User: The target is a DUF4325 domain-containing protein from Clostridium gasigenes, possibly just one domain of it.

Target sequence: MDIKVRNILGENISIEDAILLREIVRTNINTGVTIDFEGFEKISSVFLNCLLSDLINKFGREYIFKQVNVKNLSNYTDFSRVVLGTTFQ

Starting minibinder, 74 residues: SNPEIVRDLKEKINRVFGKLKDNSKGVTLEQAFQAFVDKVEEIAKPKLTDDEASELLKLAVKRYKEVKRAIEAN

Where does the binder sit?

Reply: Its site spans the target's opening strand and the helices that follow, where hydrophobic I8, L9, L20 and I24 lie near acidic E16, D17 and E23. The binder presents its helices 2 and 3. Every structure and outcome here comes from a prediction model, with no experimental check.

User: Each design adds binder substitutions to the parent sequence, the best so far. What does L57→K/Y64→V do?

Reply: It scores below the parent sequence. In helix 3, L57 rests against target M1, I8 and I24, and Y64 against target L20. The variant has no reliable pose. A charge in a greasy patch and the loss of an aromatic ring could each be responsible.

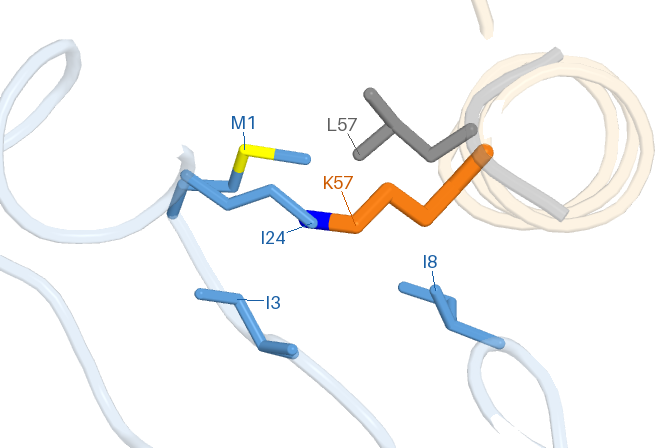
L57→K on the parent's pose near target M1, I8 and I24, with the old side chain gray, the new one orange and target residues blue. These views use one predicted model apiece and draw its polar contacts as dashes; the discussion ignores those that don't recur across predictions.

User: And K58→M/K68→R?

Reply: That design is less likely to bind, by the model. Binder K58 lies against target I8, and K68 forms a salt bridge with target E16. Methionine could plausibly pack and arginine keeps the charge, yet the placement becomes uncertain, and the contacts do not say why.

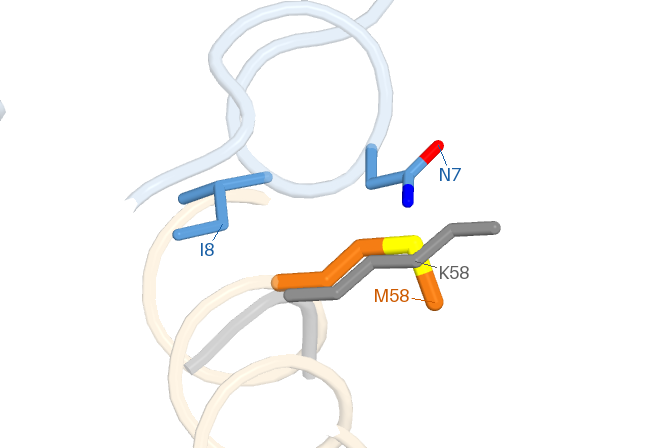
K58→M beside target N7 and I8.

User: How does L57→I/Y64→D fare?

Reply: It is predicted to be severely damaging, and no dependable pose emerges. Isoleucine branches closer to the backbone than leucine and may fit less well against target I8 and I24. Aspartate replaces the ring on target L20 with a negative charge near an acidic surface.

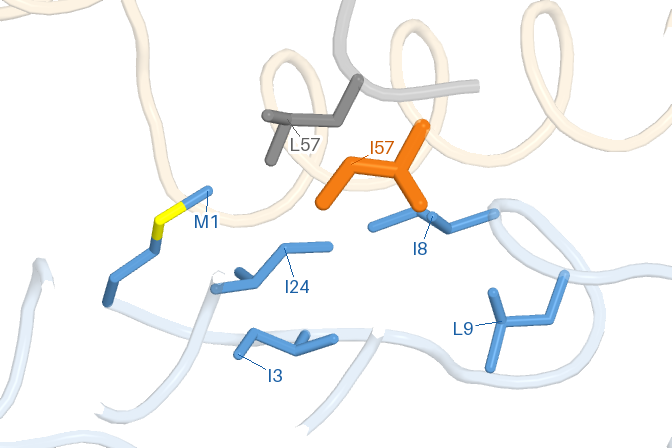
L57→I on the parent's pose among target M1, I8, L9 and I24.

User: What about Q34→S/K65→W?

Reply: The pair is inferior by the score. Q34, in binder helix 2, only grazes target E23 and R26, whereas K65 forms a salt bridge with target D17. Losing that charge pair seems the likelier cost, but the substitutions come together and the new pose is uncertain.

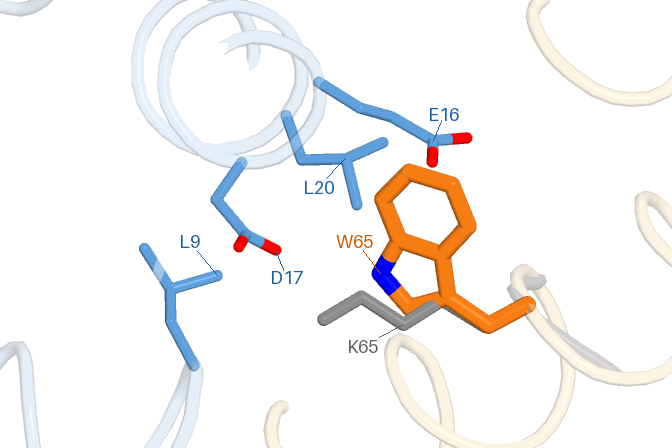
K65→W on the parent's pose near target E16, D17 and L20.

User: What happens with Q34→K/V40→L?

Reply: This design scores above the parent sequence and replaces it. Binder K34 packs against target E23, which glutamine hardly reached, and its positive charge may suit that acidic neighbor. Position 40 has no consistent target contact before or after, though leucine could help the binder's own packing. Neither can be credited alone.

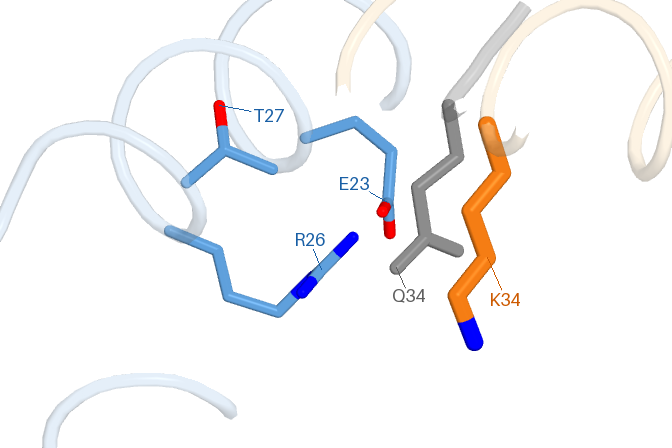
Q34→K beside target E23, R26 and T27.

User: And E30→Q/K65→F?

Reply: By the model, it is far less likely to bind, with no trustworthy pose. Binder E30 only brushes target I19. K65, however, pairs with target D17 and, in this parent sequence, hydrogen-bonds to the backbone of target L9. A phenylalanine side chain can do neither.

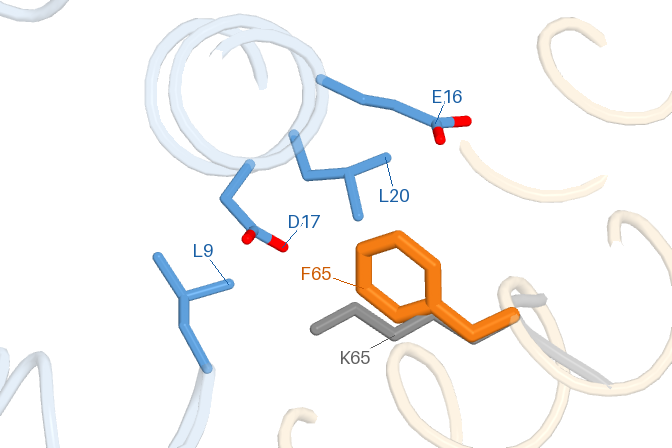
K65→F on the parent's pose near target L9, D17 and L20.

User: What comes of F33→Y/R63→K?

Reply: It is predicted to be advantageous and becomes the parent sequence. Binder F33 packs against target L20, E23 and I24. Tyrosine keeps L20 and E23, gives up I24 and adds a hydrogen bond to the L20 backbone. Position 63 makes no lasting target contact either way, and binder Y64 loses a hydrogen bond to target E16. The new bond may help, but its effect is not isolated.

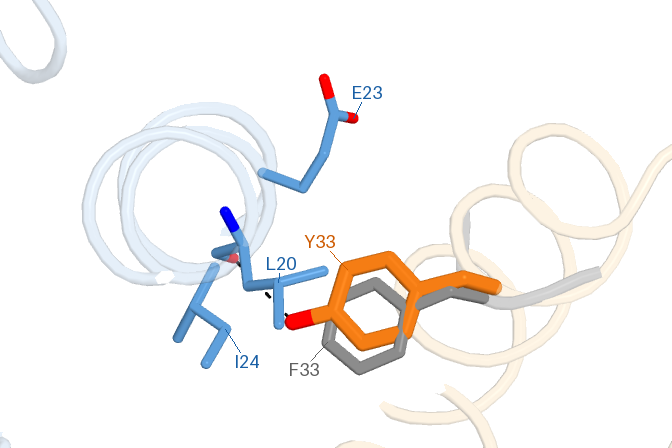
F33→Y beside target L20, E23 and I24.

User: How about E41→R/Y64→R?

Reply: That scores far below the parent sequence. Binder E41 lies against target T27, and Y64 covers target L20. With both changed to arginine, the model cannot settle on a pose. Even near acidic residues, a flexible charged chain may be a poor replacement for a ring on leucine.

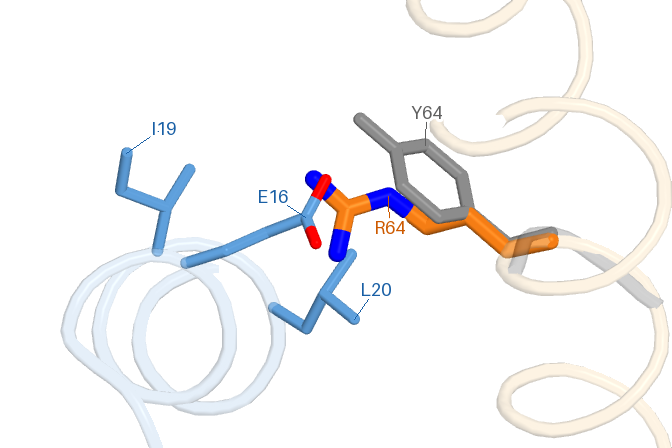
Y64→R on the parent's pose near target E16, I19 and L20.

User: What does V61→L do?

Reply: It is greatly inferior by the score. V61, in binder helix 3, nestles against target L9, and leucine leaves the pose uncertain. Both side chains are hydrophobic, so this single substitution suggests that size and shape matter here.

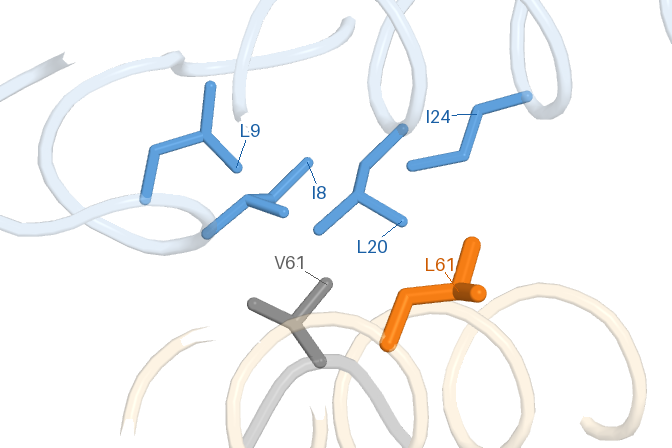
V61→L among target I8, L9, L20 and I24.

User: And L57→A/K68→H?

Reply: The prediction is that it is highly damaging, with no reliable placement. Alanine is probably too short to reach target M1, I8 and I24 as leucine does. Histidine, shorter than lysine and mostly neutral, is unlikely to keep the salt bridge to target E16.

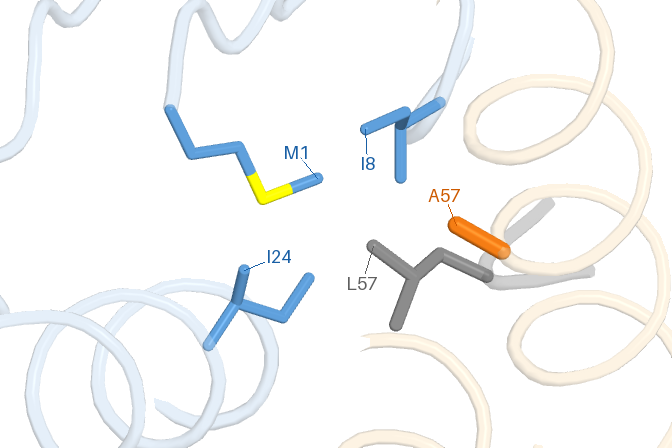
L57→A on the parent's pose near target M1, I8 and I24.

User: What about E41→Y/K45→I?

Reply: It scores below the parent sequence. In binder helix 2, Y41 keeps the contact with target T27 and adds N28, while binder D38 gains a hydrogen bond to T27. But K45's hydrogen bonds to target N28 and T31 disappear, and isoleucine only skims target M1. The polar losses may outweigh the gains.

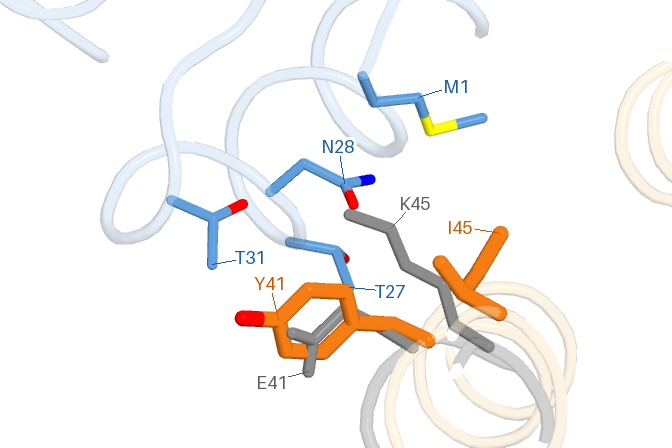
E41→Y/K45→I near target M1, T27, N28 and T31.

User: How does K65→E/K68→L fare?

Reply: The design is much less likely to bind, by the model, and its pose is unresolved. It removes the lysines that pair with target D17 and E16. Glutamate probably adds repulsion, and leucine offers no charge to compensate.

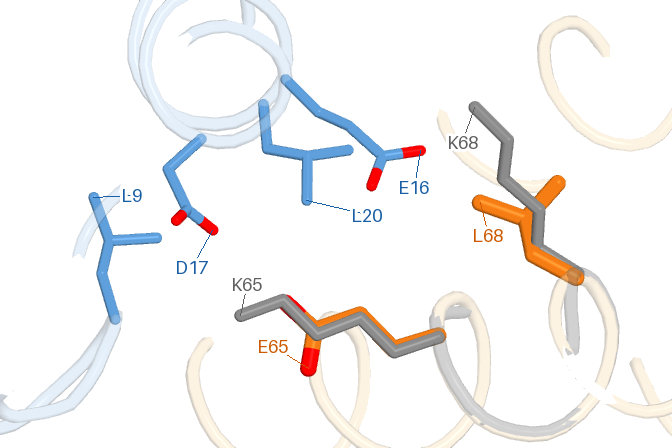
K65→E/K68→L on the parent's pose near target E16, D17 and L20.

User: And L57→H?

Reply: This is predicted to be very damaging, again without a dependable pose. A polar ring replaces the leucine that touches target M1, I8 and I24. Here position 57 is the sole change, supporting the inference that this patch needs both leucine's hydrophobicity and its shape.

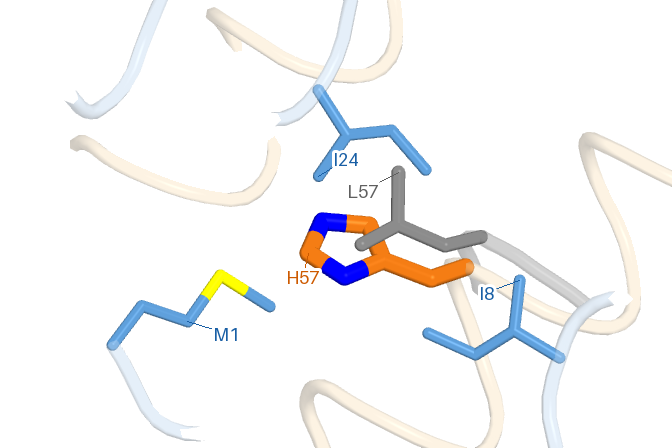
L57→H on the parent's pose near target M1, I8 and I24.

User: What happens with K58→W/V61→Y?

Reply: It scores far below the parent sequence. Binder K58 now only grazes target N7 and I8, while V61 sits against target L9. The model cannot place the variant with confidence. The large rings may crowd the interface, consistent with the result for leucine at 61.

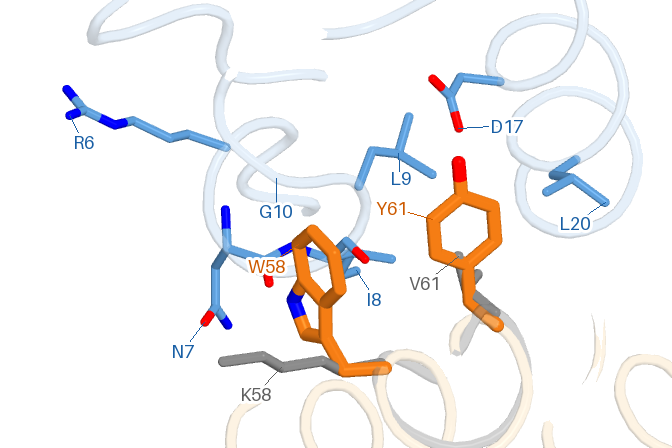
K58→W/V61→Y on the parent's pose near target N7, I8, L9 and L20.

User: What about Y33→F/K34→Q?

Reply: Restoring these starting residues is inferior by the score. Binder F33 regains target I24 but loses the hydrogen bond to the target L20 backbone. Q34 still touches target E23, without lysine's charge, and binder E30 gains a salt bridge to target R22. The lost bond or the lost charge could explain the drop.

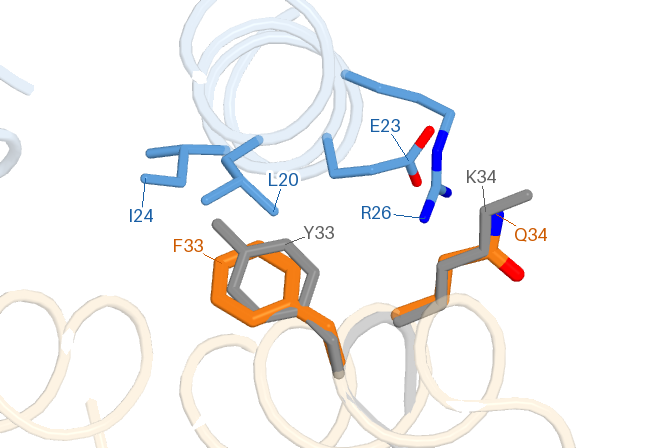
Y33→F/K34→Q near target L20, E23, I24 and R26.

User: And S54→N?

Reply: It is far more likely to bind, by the model, and is carried forward as the parent sequence. Serine, in binder helix 3, simply packs against target I8. Asparagine keeps that contact and hydrogen-bonds to the backbone of target D2 and K4. Its amide can both donate and accept, which probably suits an exposed strand edge. Elsewhere, binder D50 and E41 gain packing on target M1 and N28 respectively, and binder D38 hydrogen-bonds to target T27.

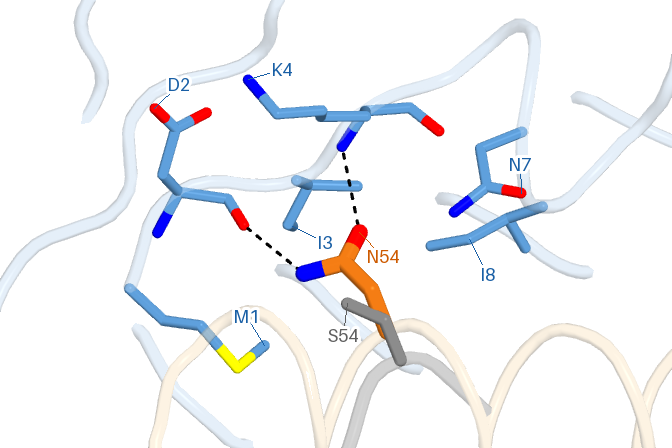
S54→N beside target D2, K4 and I8.

User: What does Y33→F/K39→I do?

Reply: This design is superior by the score and becomes the parent sequence. Binder F33 loses the backbone hydrogen bond, keeps target L20 and E23, and adds I19. Position 39 has no steady target contact before or after.

Helix 2 repacks: binder F36 meets target L20, and L40 meets target E23 and I24. Meanwhile binder K34 leaves E23, and V37 leaves I24 and T27. This rearrangement may explain the gain. Since phenylalanine also appears in the lower-scoring Y33→F/K34→Q, its value may depend on the surrounding residues.

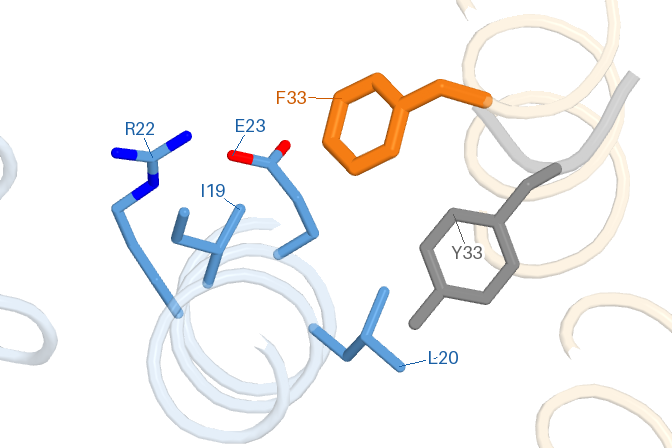
Y33→F near target I19, L20 and E23, with the old binder laid onto the new pose.

User: How about V61→P?

Reply: It is predicted to be severely damaging. The contact with target L9 is gone, proline finds no steady partner, and the binder takes a different pose. Proline lacks valine's shape and the backbone hydrogen a helix needs, so it may distort helix 3.

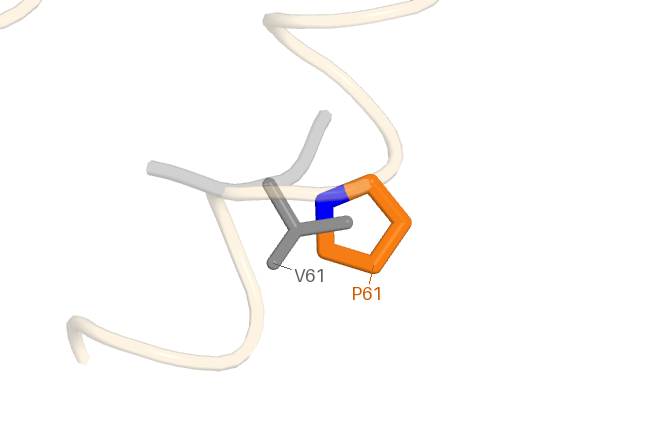
V61→P with the old binder laid onto the new pose and no target residue close enough to draw.

User: Which design is best overall?

Reply: The one carrying Q34→K/K39→I/V40→L/S54→N/R63→K, with position 33 back at phenylalanine. It scores far above the start, and its interface is predicted with confidence.

Final sequence: SNPEIVRDLKEKINRVFGKLKDNSKGVTLEQAFKAFVDILEEIAKPKLTDDEANELLKLAVKKYKEVKRAIEAN

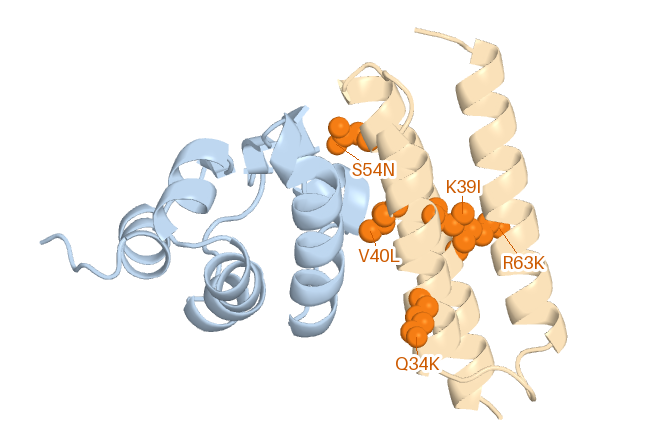
The final complex, with the target pale blue, the binder pale orange and side chains that differ from the start as orange spheres.

User: So what does this target want from a binder?

Reply: The predictions favor a closely fitted hydrophobic center with polar partners at either end. In binder helix 3, that means leucine at 57 on target I8 and I24, valine at 61 on target L9, and tyrosine at 64 on target L20. In helix 2, an aromatic residue at 33, together with F36, V37 and L40, covers the target helix from I19 to T27.

At one end, asparagine at binder 54 bonds to the backbone of target D2 and K4, the clearest gain from a single substitution, and binder D50 also bonds to the D2 backbone. At the other, lysines at binder 65 and 68 pair with target D17 and E16.

The predictions argue against polar or reshaped side chains at 57, larger ones or proline at 61, and replacing the ring at 64 or the lysines at 65 and 68, though the evidence for those last positions comes only from paired substitutions.